# Refining a nanobody against an anti-sigma factor antagonist

The target is an anti-sigma factor antagonist from Actinomycetes, or possibly one domain of it, and the binder is a 112-residue nanobody.

Target sequence: MAHKISNSDFVSDSAELAGGTLTIATVSHGSIVALTVWGSIDLLTVPQLTEAVDEAVAGRPEGLIIDLTYTDFLSSVGMAALVNAHDAVLPSGGRFGVVAEGSSTARPIKLVGLDQTISLYATIEDALQALTEELAPATRRASA

Starting design: EVQLVESGGGLVQAGGSLRLSCVASGIPSLSNYLAWYRQPPGNERDWVATITRVTTTYADSVKGRFTVSRDNAKNTLYLQMNSLEPEDTATYYCWDLYSAIWGQGTLVTVSS

Here is the predicted structure of the unmutated complex.
């Protein structure tokens, strides 16, 4: 067992993770949690995104952002995971956004019309600004 | 092979109702994102309504008149259309995230 899971297995797992896995960084911006995803989101890798989302949602964030800026590929199961993240946050009154630009992520999202349900932003800065404004006290009637 | 088949379209007078069905075959289950779109004659395809596991959302033009629902056991998405208006005339398409394909559509014509 030690030979099976020791240095060689960890290196192989890391190499497999680099070839068939995601790297996900979690950063909190106040009450907003941002997940930045590197790699390709497909049937084999999407469980890692789902786990990261479940962990983030367990903290009851007021906002959740999934940043696909560095994502190489987004499959239909990956888009289903984005819908699941959206559905996990909204019932508690939270806000949800996706950062995506380019042909591997934003284009598939737009082609299937998912951007009609999920807010799509070009940059993490745009998403943070928008969610921060949406989460500002709605009863703050400065403009009314 | 995955197929989506819309049905239930037809000619109806303004103020009337129709229920559209979209049956999916060749997949083990409907996805957590299902939607209706429509394409008015000579125009682009417009989003109508979306249903996820926990939410439904509607285009402003149909809100309060249309209701989307699903029957997972039958792999079927529904669109109940009430208080139909001539501007609702279009070919209606369903969409399922897993299949990522469009059916042939079902034509709804609303006359005054």
């Amino acid at each position: 067992m030690a030979h099976k899971i020791s240095n060689s297995d960890f290196v192989s797992d890391s190499a497999e993770l680099a070839g068939g896995t995601l790297t996900i960084a979690t950063v909190s911006h106040g009450s907003i949690v941002a997940l930045t995803v590197w790699g390709s989101i497909d049937l084999l890798t999407v469980p890692q995104l789902t786990e990261a989302v479940d962990e983030a949602v367990a903290g009851r964030p007021e906002g959740l952002i999934i940043d696909l800026t560095y994502t190489d590929f987004l499959s239909s199961v990956g888009m289903a995971a984005l819908v699941n993240a959206h559905d996990a946050v909204l019932p508690s009154g939270g806000r949800f956004g996706v950062v995506a630009e380019g042909s591997s992520t934003a284009r598939p999202i737009k082609l299937v019309g998912l951007d009609q349900t999920i807010s799509l932003y070009a940059t993490i800065e745009d998403a943070l600004q928008a969610l921060t404004e949406e989460l500002a006290p709605a009863t703050r009637r400065a403009s009314a | 092979e995955v197929q989506l088949v819309e049905s239930g379209g037809g000619l109806v007078q303004a103020g009337g109702s129709l229920r559209l069905s979209c049956v999916a075959s060749g997949i083990p289950s409907l996805s957590n994102y299902l939607a209706w779109y429509r394409q008015p004659p000579g125009n682009e395809r417009d989003w109508v309504a979306t249903i996820t596991r926990v939410t439904t959302t509607y285009a402003d033009s149909v809100k309060g008149r249309f209701t989307v629902s699903r029957d997972n056991a039958k792999n079927t998405l529904y669109l109940q259309m009430n208080s139909l208006e001539p501007e609702d005339t279009a070919t209606y398409y369903c969409w399922d995230l897993y299949s990522a394909i469009w059916g042939q559509g079902t034509l709804v014509t609303v006359s005054s």

The starting design sits on a mostly helical surface. In CDR1, Asn32 and Tyr33 meet target Val83, while Thr52, Arg53 and Val54 of CDR2 gather around target Asp87. In CDR3, Trp95 touches target Val112, and Leu97 and Tyr98 cover a hydrophobic patch formed by target Val77, Met79 and Ala80. From the framework, Tyr37 reaches the backbone of target Val112 and Trp47 rests on target Gln116. Numbering is sequential along each chain and follows no antibody scheme.

Each candidate is made from the working design, the best so far, and compared with it. All structures and outcomes here are computed predictions, not laboratory measurements.

## 1. Y33T and T52H

Binder Tyr33 lies against target Val83 and Leu114 and hydrogen-bonds to the Gly113 backbone. Binder Thr52 touches target Val83 and hydrogen-bonds to Asp87. With both replaced, predicted affinity is far lower, and the binder cannot be placed reliably. Losing the aromatic ring, crowding position 52, or both could be responsible.

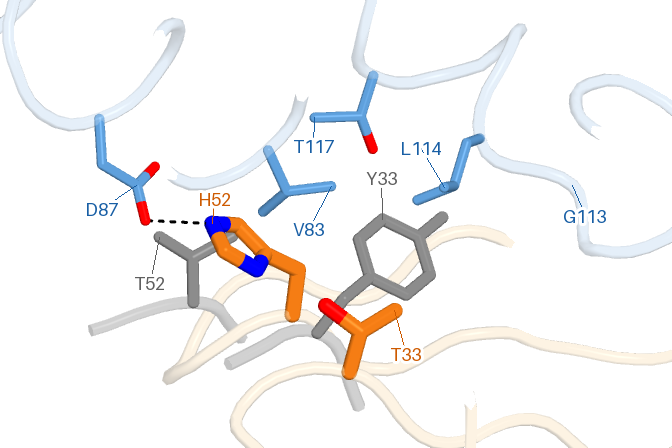
T52H and Y33T are shown with old side chains in gray, new ones in orange, and target residues, including Val83, Asp87 and Leu114, in blue. Dashes in these pictures mark polar contacts in a single prediction; the discussion ignores those that don't recur across predictions.

## 2. T52G

Glycine removes the side chain that binder Thr52 presents to target Val83 and Asp87. The candidate is predicted to bind far worse and has no dependable pose. Threonine probably matters because it offers a methyl group to the valine and a hydroxyl to the aspartate, though glycine may also loosen the loop.

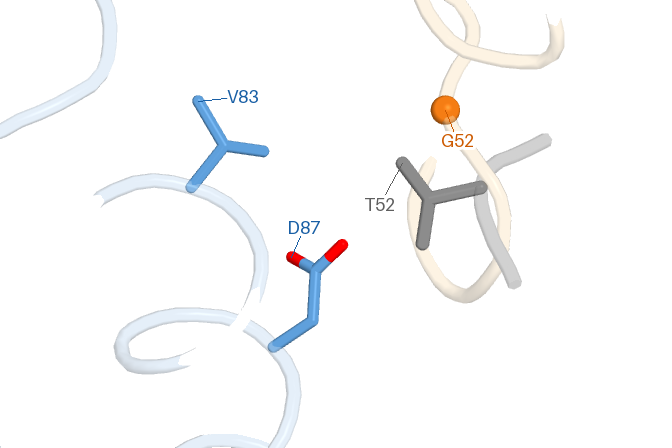
T52G is shown beside target Val83 and Asp87.

## 3. T52R and L97R

Arginines replace binder Thr52, next to target Val83 and Asp87, and binder Leu97, which covers target Met79 and Ala80. The pair is predicted to destabilize the complex severely, leaving its geometry uncertain. Arginine can pair with aspartate, but it may be too long for position 52 and too polar for position 97.

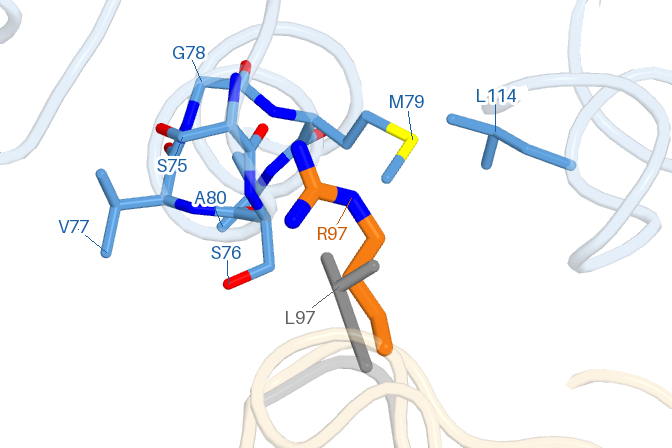
L97R is overlaid on the earlier design's pose, near target Val77, Met79 and Ala80.

## 4. Y33F and Y98L

Binder Tyr33 gives up the hydroxyl that bonds to the backbone of target Gly113, and binder Tyr98, resting on target Val77, becomes leucine. Predicted affinity is much higher, and this becomes the working design.

Phe33 still meets target Val83 and Leu114, while Leu98 reaches target Ala80 as well as Val77. The ring appears sufficient at position 33, and leucine may fit the small nonpolar residues of the helix more closely. This candidate cannot divide the credit between them.

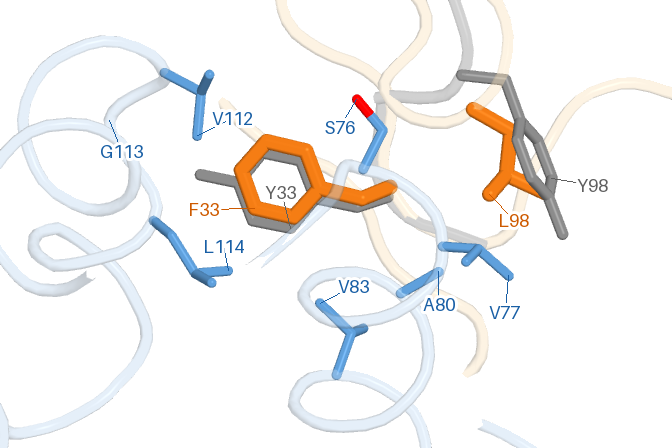
Y33F and Y98L appear with target Val77, Ala80, Val83 and Leu114.

## 5. T52I and R53L

In the working design, binder Thr52 and the Arg53 backbone hydrogen-bond to target Asp87, and Arg53 also bonds to target Asn84. With both side chains made hydrophobic, the nanobody is predicted to bind much worse. No trustworthy pose emerges, plausibly because neither new side chain can satisfy these polar target groups.

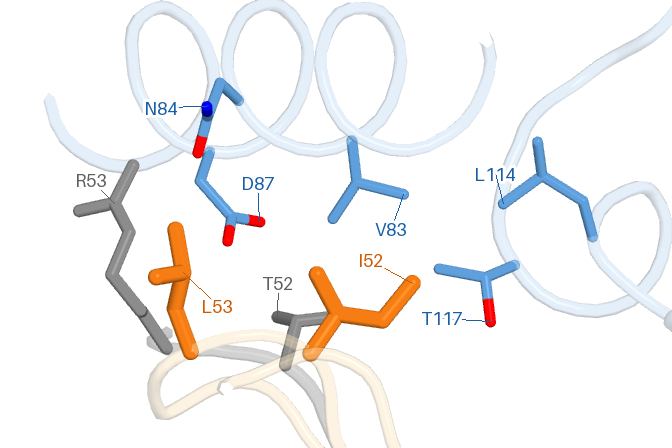
T52I and R53L are laid onto the earlier design's pose beside target Val83, Asn84 and Asp87.

## 6. T55Q and L98V

Binder Thr55, which touches target His86, grows longer, while binder Leu98, on target Val77 and Ala80, shortens. Predicted affinity is far lower, and the arrangement of the chains is unclear. Glutamine may fit poorly and valine may lack reach, but their effects are entangled here.

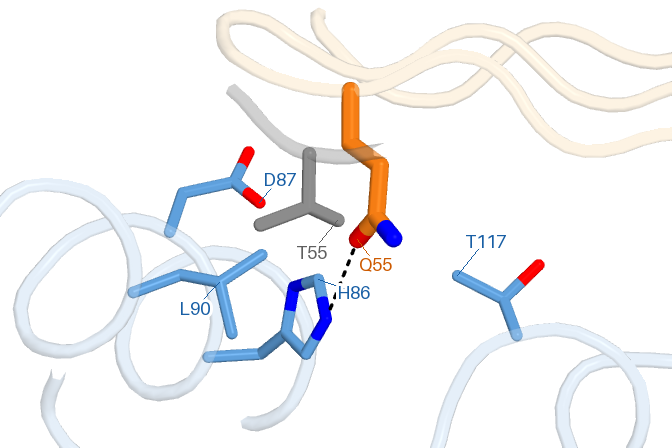
T55Q is shown near target His86, Asp87 and Leu90.

## 7. L98V

Now only binder Leu98, over target Val77 and Ala80, changes. This candidate is predicted to bind worse. Val98 loses that packing and makes a backbone hydrogen bond to target Ser76. New contacts from binder Tyr37 to target Val112 and from binder Leu97 to target Ser76 do not compensate. Leucine's length seems useful, and the larger loss in candidate 6 suggests that T55Q carries a cost too.

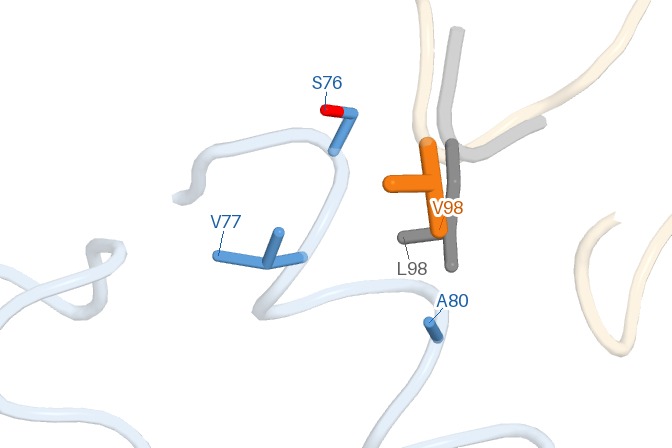
L98V is shown with target Ser76, Val77 and Ala80.

## 8. N32P and T50K

Binder Asn32 contacts target Ala80 and Val83, hydrogen-bonding to the Ala80 backbone and to Asn84. Binder Thr50 only grazes target Thr117. Together the mutations are predicted to stabilize the complex, and both join the working design.

Pro32 gives up the hydrogen bonds but nestles against target Ala80, Val83 and Asn84, and Lys50 bonds to the backbone of target Gly113. Proline may stiffen CDR1 in a useful shape, while lysine seems to span a gap that threonine cannot.

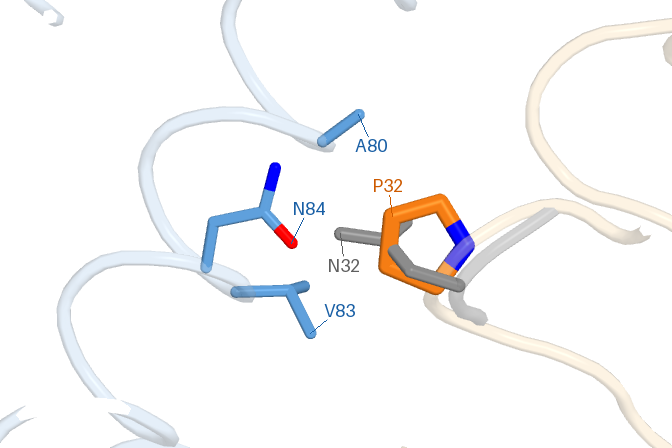
N32P appears beside target Ala80, Val83 and Asn84.

## 9. K50L and V54L

Leucines replace binder Lys50, bonded to the backbone of target Gly113, and binder Val54, which lies against target Asp87 and Pro91. Predicted affinity is much lower, with no reliable placement of the binder. Leucine cannot donate lysine's side-chain hydrogen bond, and its added bulk may be awkward at position 54.

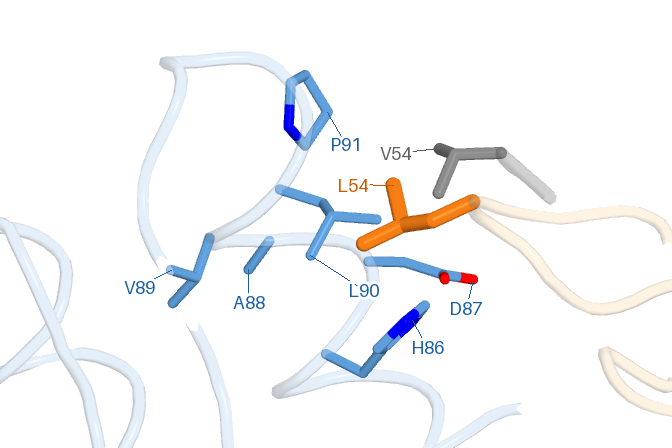
V54L is superimposed on the earlier design's pose near target Asp87, Leu90 and Pro91.

## 10. T57R and L98R

Binder Thr57 brushes target Gln116 and Thr117, and binder Leu98 covers target Val77 and Ala80. Changing both to arginine is predicted to destabilize the complex greatly.

Arg57 hydrogen-bonds to the backbone of target Gln116, and the Arg98 backbone bonds to target Ser76. However, the packing at position 98 disappears, as does the contact between binder Thr55 and target His86. The new bonds probably cannot repay the loss of nonpolar contact.

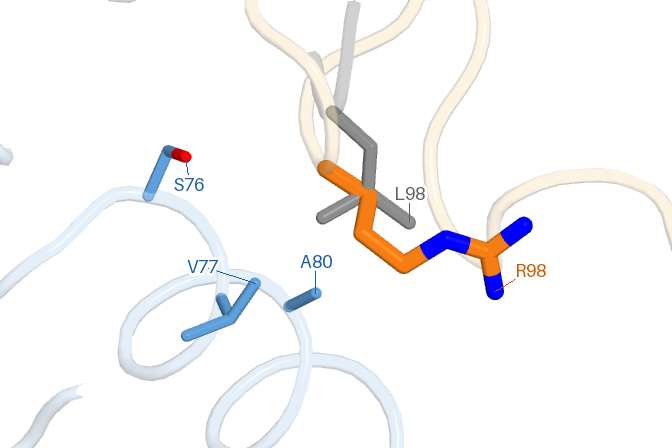
L98R is drawn with target Ser76, Val77 and Ala80.

## 11. P32H and L97W

Binder Pro32 sits against target Ala80, Val83 and Asn84, and binder Leu97 against target Met79, Ala80 and Val112. With aromatic rings at both sites, the candidate is predicted to bind far worse. Its contacts cannot be assigned with confidence, but either ring may be too large so close to the helix.

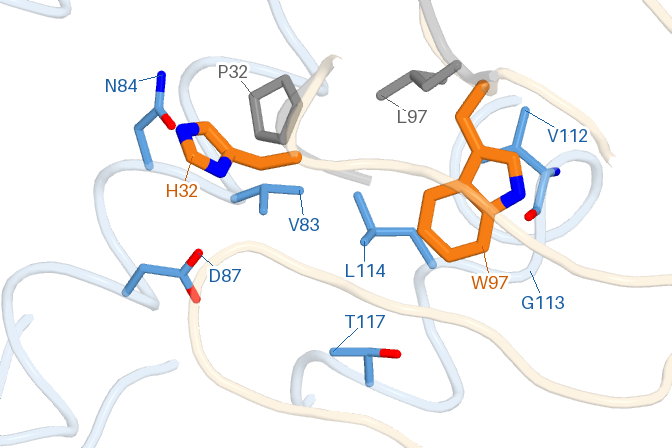
L97W and P32H are placed on the earlier design's pose, with target Val83, Asn84, Val112 and Leu114.

## 12. P32L and T57L

Leucine replaces both binder Pro32, on target Ala80, Val83 and Asn84, and binder Thr57, at the fringe of target Gln116 and Thr117. Predicted affinity is far lower. Leu32 keeps target Val83 and Asn84 but loses Ala80, and Leu57 settles against target Gln116. Proline's compact ring may be missed, although the change at position 57 could also be costly.

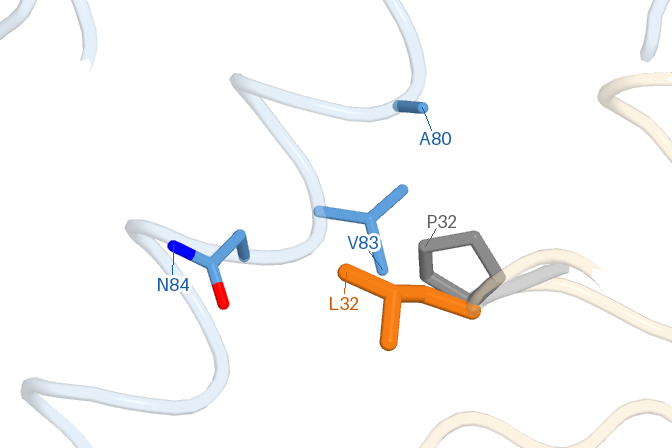
P32L is shown next to target Ala80, Val83 and Asn84.

## 13. K50T and T57L

Binder Lys50, bonded to the backbone of target Gly113, returns to threonine, while binder Thr57, lightly touching target Gln116 and Thr117, becomes leucine. The result is predicted to bind much worse. Thr50 scarcely reaches target Thr117, whereas Leu57 presses against target Gln116 and Thr117. Extra packing at this edge apparently cannot replace the lysine's bond, and may itself be unfavorable.

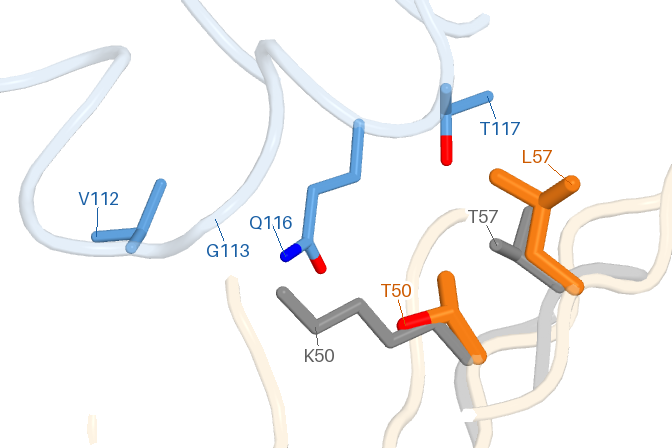
K50T and T57L appear with target Gly113, Gln116 and Thr117.

## 14. T52I and V54L

Binder Thr52 touches target Val83 and bonds to Asp87, and binder Val54 meets target Asp87 and Pro91. Larger hydrophobic residues here are predicted to destabilize the complex strongly, and no clear pose results. Isoleucine keeps threonine's branching but lacks its hydroxyl, a likely handicap beside aspartate. Leu54 may add crowding.

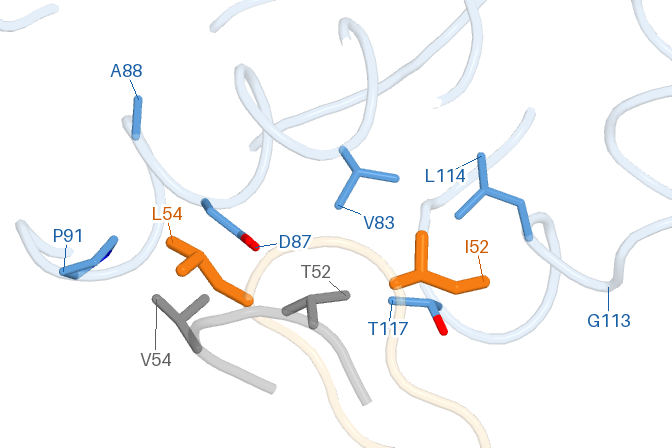
T52I and V54L are overlaid on the earlier design's pose near target Val83, Asp87 and Pro91.

## 15. F33Y

Binder Phe33, against target Val83 and Leu114, regains its original hydroxyl. Predicted affinity is lower. Tyr33 keeps the packing, extends it to target Thr117, and hydrogen-bonds to target Thr117 and the Gly113 backbone, so the contacts alone do not explain the loss. One possibility is that stripping water from the hydroxyl costs more than its bonds return.

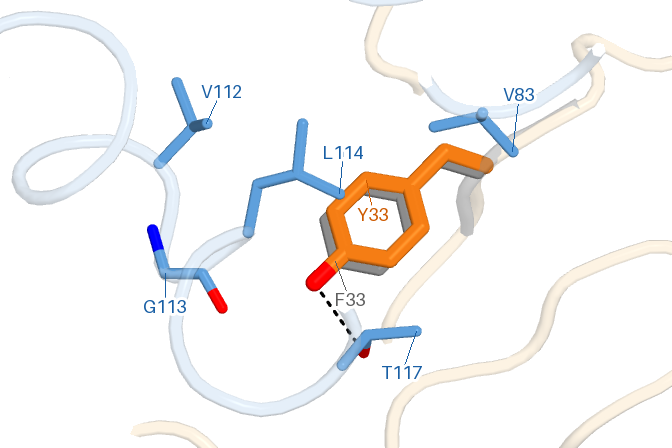
F33Y is shown among target Val83, Gly113, Leu114 and Thr117.

## 16. F33K and T52Q

Flexible polar residues replace binder Phe33, on target Val83 and Leu114, and binder Thr52, at target Val83 and Asp87. This candidate is predicted to bind far worse, with no well-defined docking position. Lysine would bring charge to a hydrophobic patch, and glutamine may be too long to reproduce threonine's hydrogen bond.

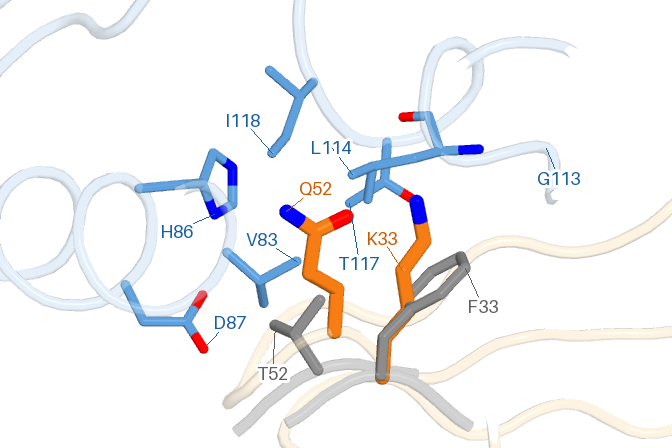
F33K and T52Q are laid onto the earlier design's pose with target Val83, Asp87 and Leu114.

## 17. A100P

Binder Ala100, in CDR3, has no consistent contact with the target. With proline here, predicted affinity is higher, and the mutation enters the working design. Pro100 makes no lasting contact either, but binder Leu98 now also lies against target Ser76. The benefit is probably indirect, with proline restricting the loop to a shape that presents its neighbors well.

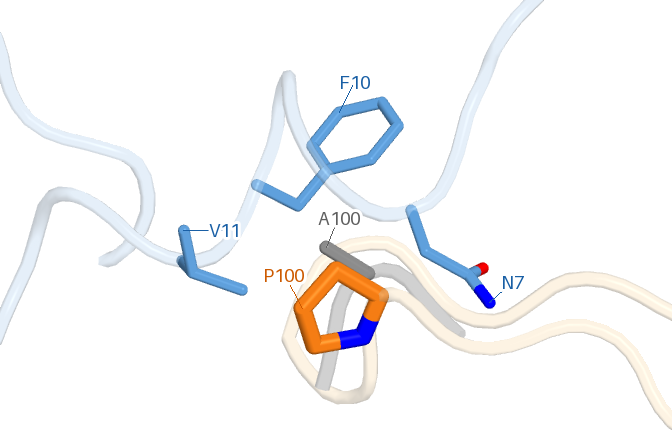
A100P is shown with the old binder laid onto the new pose, along with target Asn7, Phe10 and Val11.

## 18. K50T

Binder Lys50 now hydrogen-bonds to target Gln116 as well as the Gly113 backbone. Reverting it alone is predicted to destabilize the complex. Thr50 merely skims target Thr117, and binder Phe33 loses contact with target Gly113, though binder Tyr37 gains a bond to the backbone of target Val112. This supports a role for lysine's reach. The larger loss in candidate 13 also casts suspicion on T57L, although the backgrounds differ.

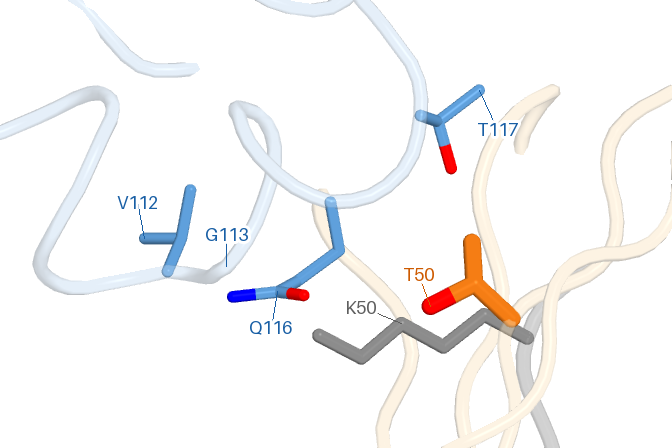
K50T is drawn with target Val112, Gly113, Gln116 and Thr117.

## The resulting design

Candidate 17 is the best overall. It carries N32P, Y33F, T50K, Y98L and A100P, its interface is modelled with confidence, and its predicted affinity is far higher than that of the starting design.

Final sequence: EVQLVESGGGLVQAGGSLRLSCVASGIPSLSPFLAWYRQPPGNERDWVAKITRVTTTYADSVKGRFTVSRDNAKNTLYLQMNSLEPEDTATYYCWDLLSPIWGQGTLVTVSS

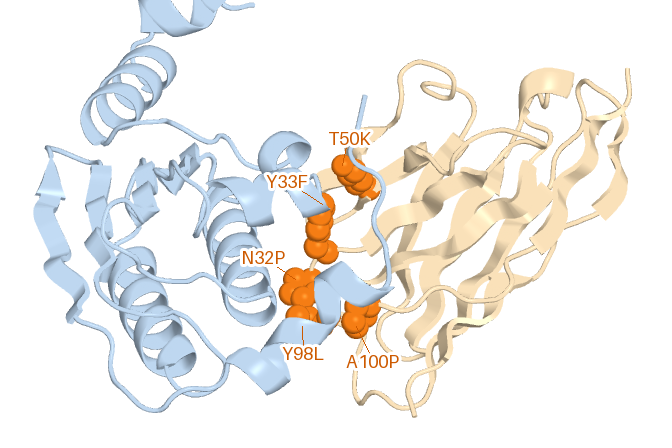
The whole final complex shows the target in pale blue and the binder in pale orange, with side chains that differ from the start as orange spheres.

## What this target wants from a binder

The predictions favor closely fitted nonpolar side chains over the target's hydrophobic face. Binder Phe33 covers target Val83 and Leu114, binder Trp95 and Leu97 cover target Val112 and Met79, and binder Leu98 covers target Val77 and Ala80. Proline is favored at binder position 100, probably for loop shape, and appears suitable at 32, though that mutation is never tested alone.

Around this face, they favor polar groups with suitable reach: a short threonine at binder position 52 for target Asp87, and a long lysine at 50 for target Gln116 and the Gly113 backbone. Binder Trp47, Arg53, Val54 and Thr55 complete the rim.

The predictions argue against replacing binder Thr52, shortening Lys50 or Leu98, and restoring the hydroxyl at 33. Bulkier residues at binder positions 32, 54, 55, 57 and 97, and positive charge at 33, 97 or 98, also fare poorly, although that evidence comes from paired mutations. On this surface, an added hydrogen bond does not by itself raise predicted affinity, especially when snug packing is given up in exchange.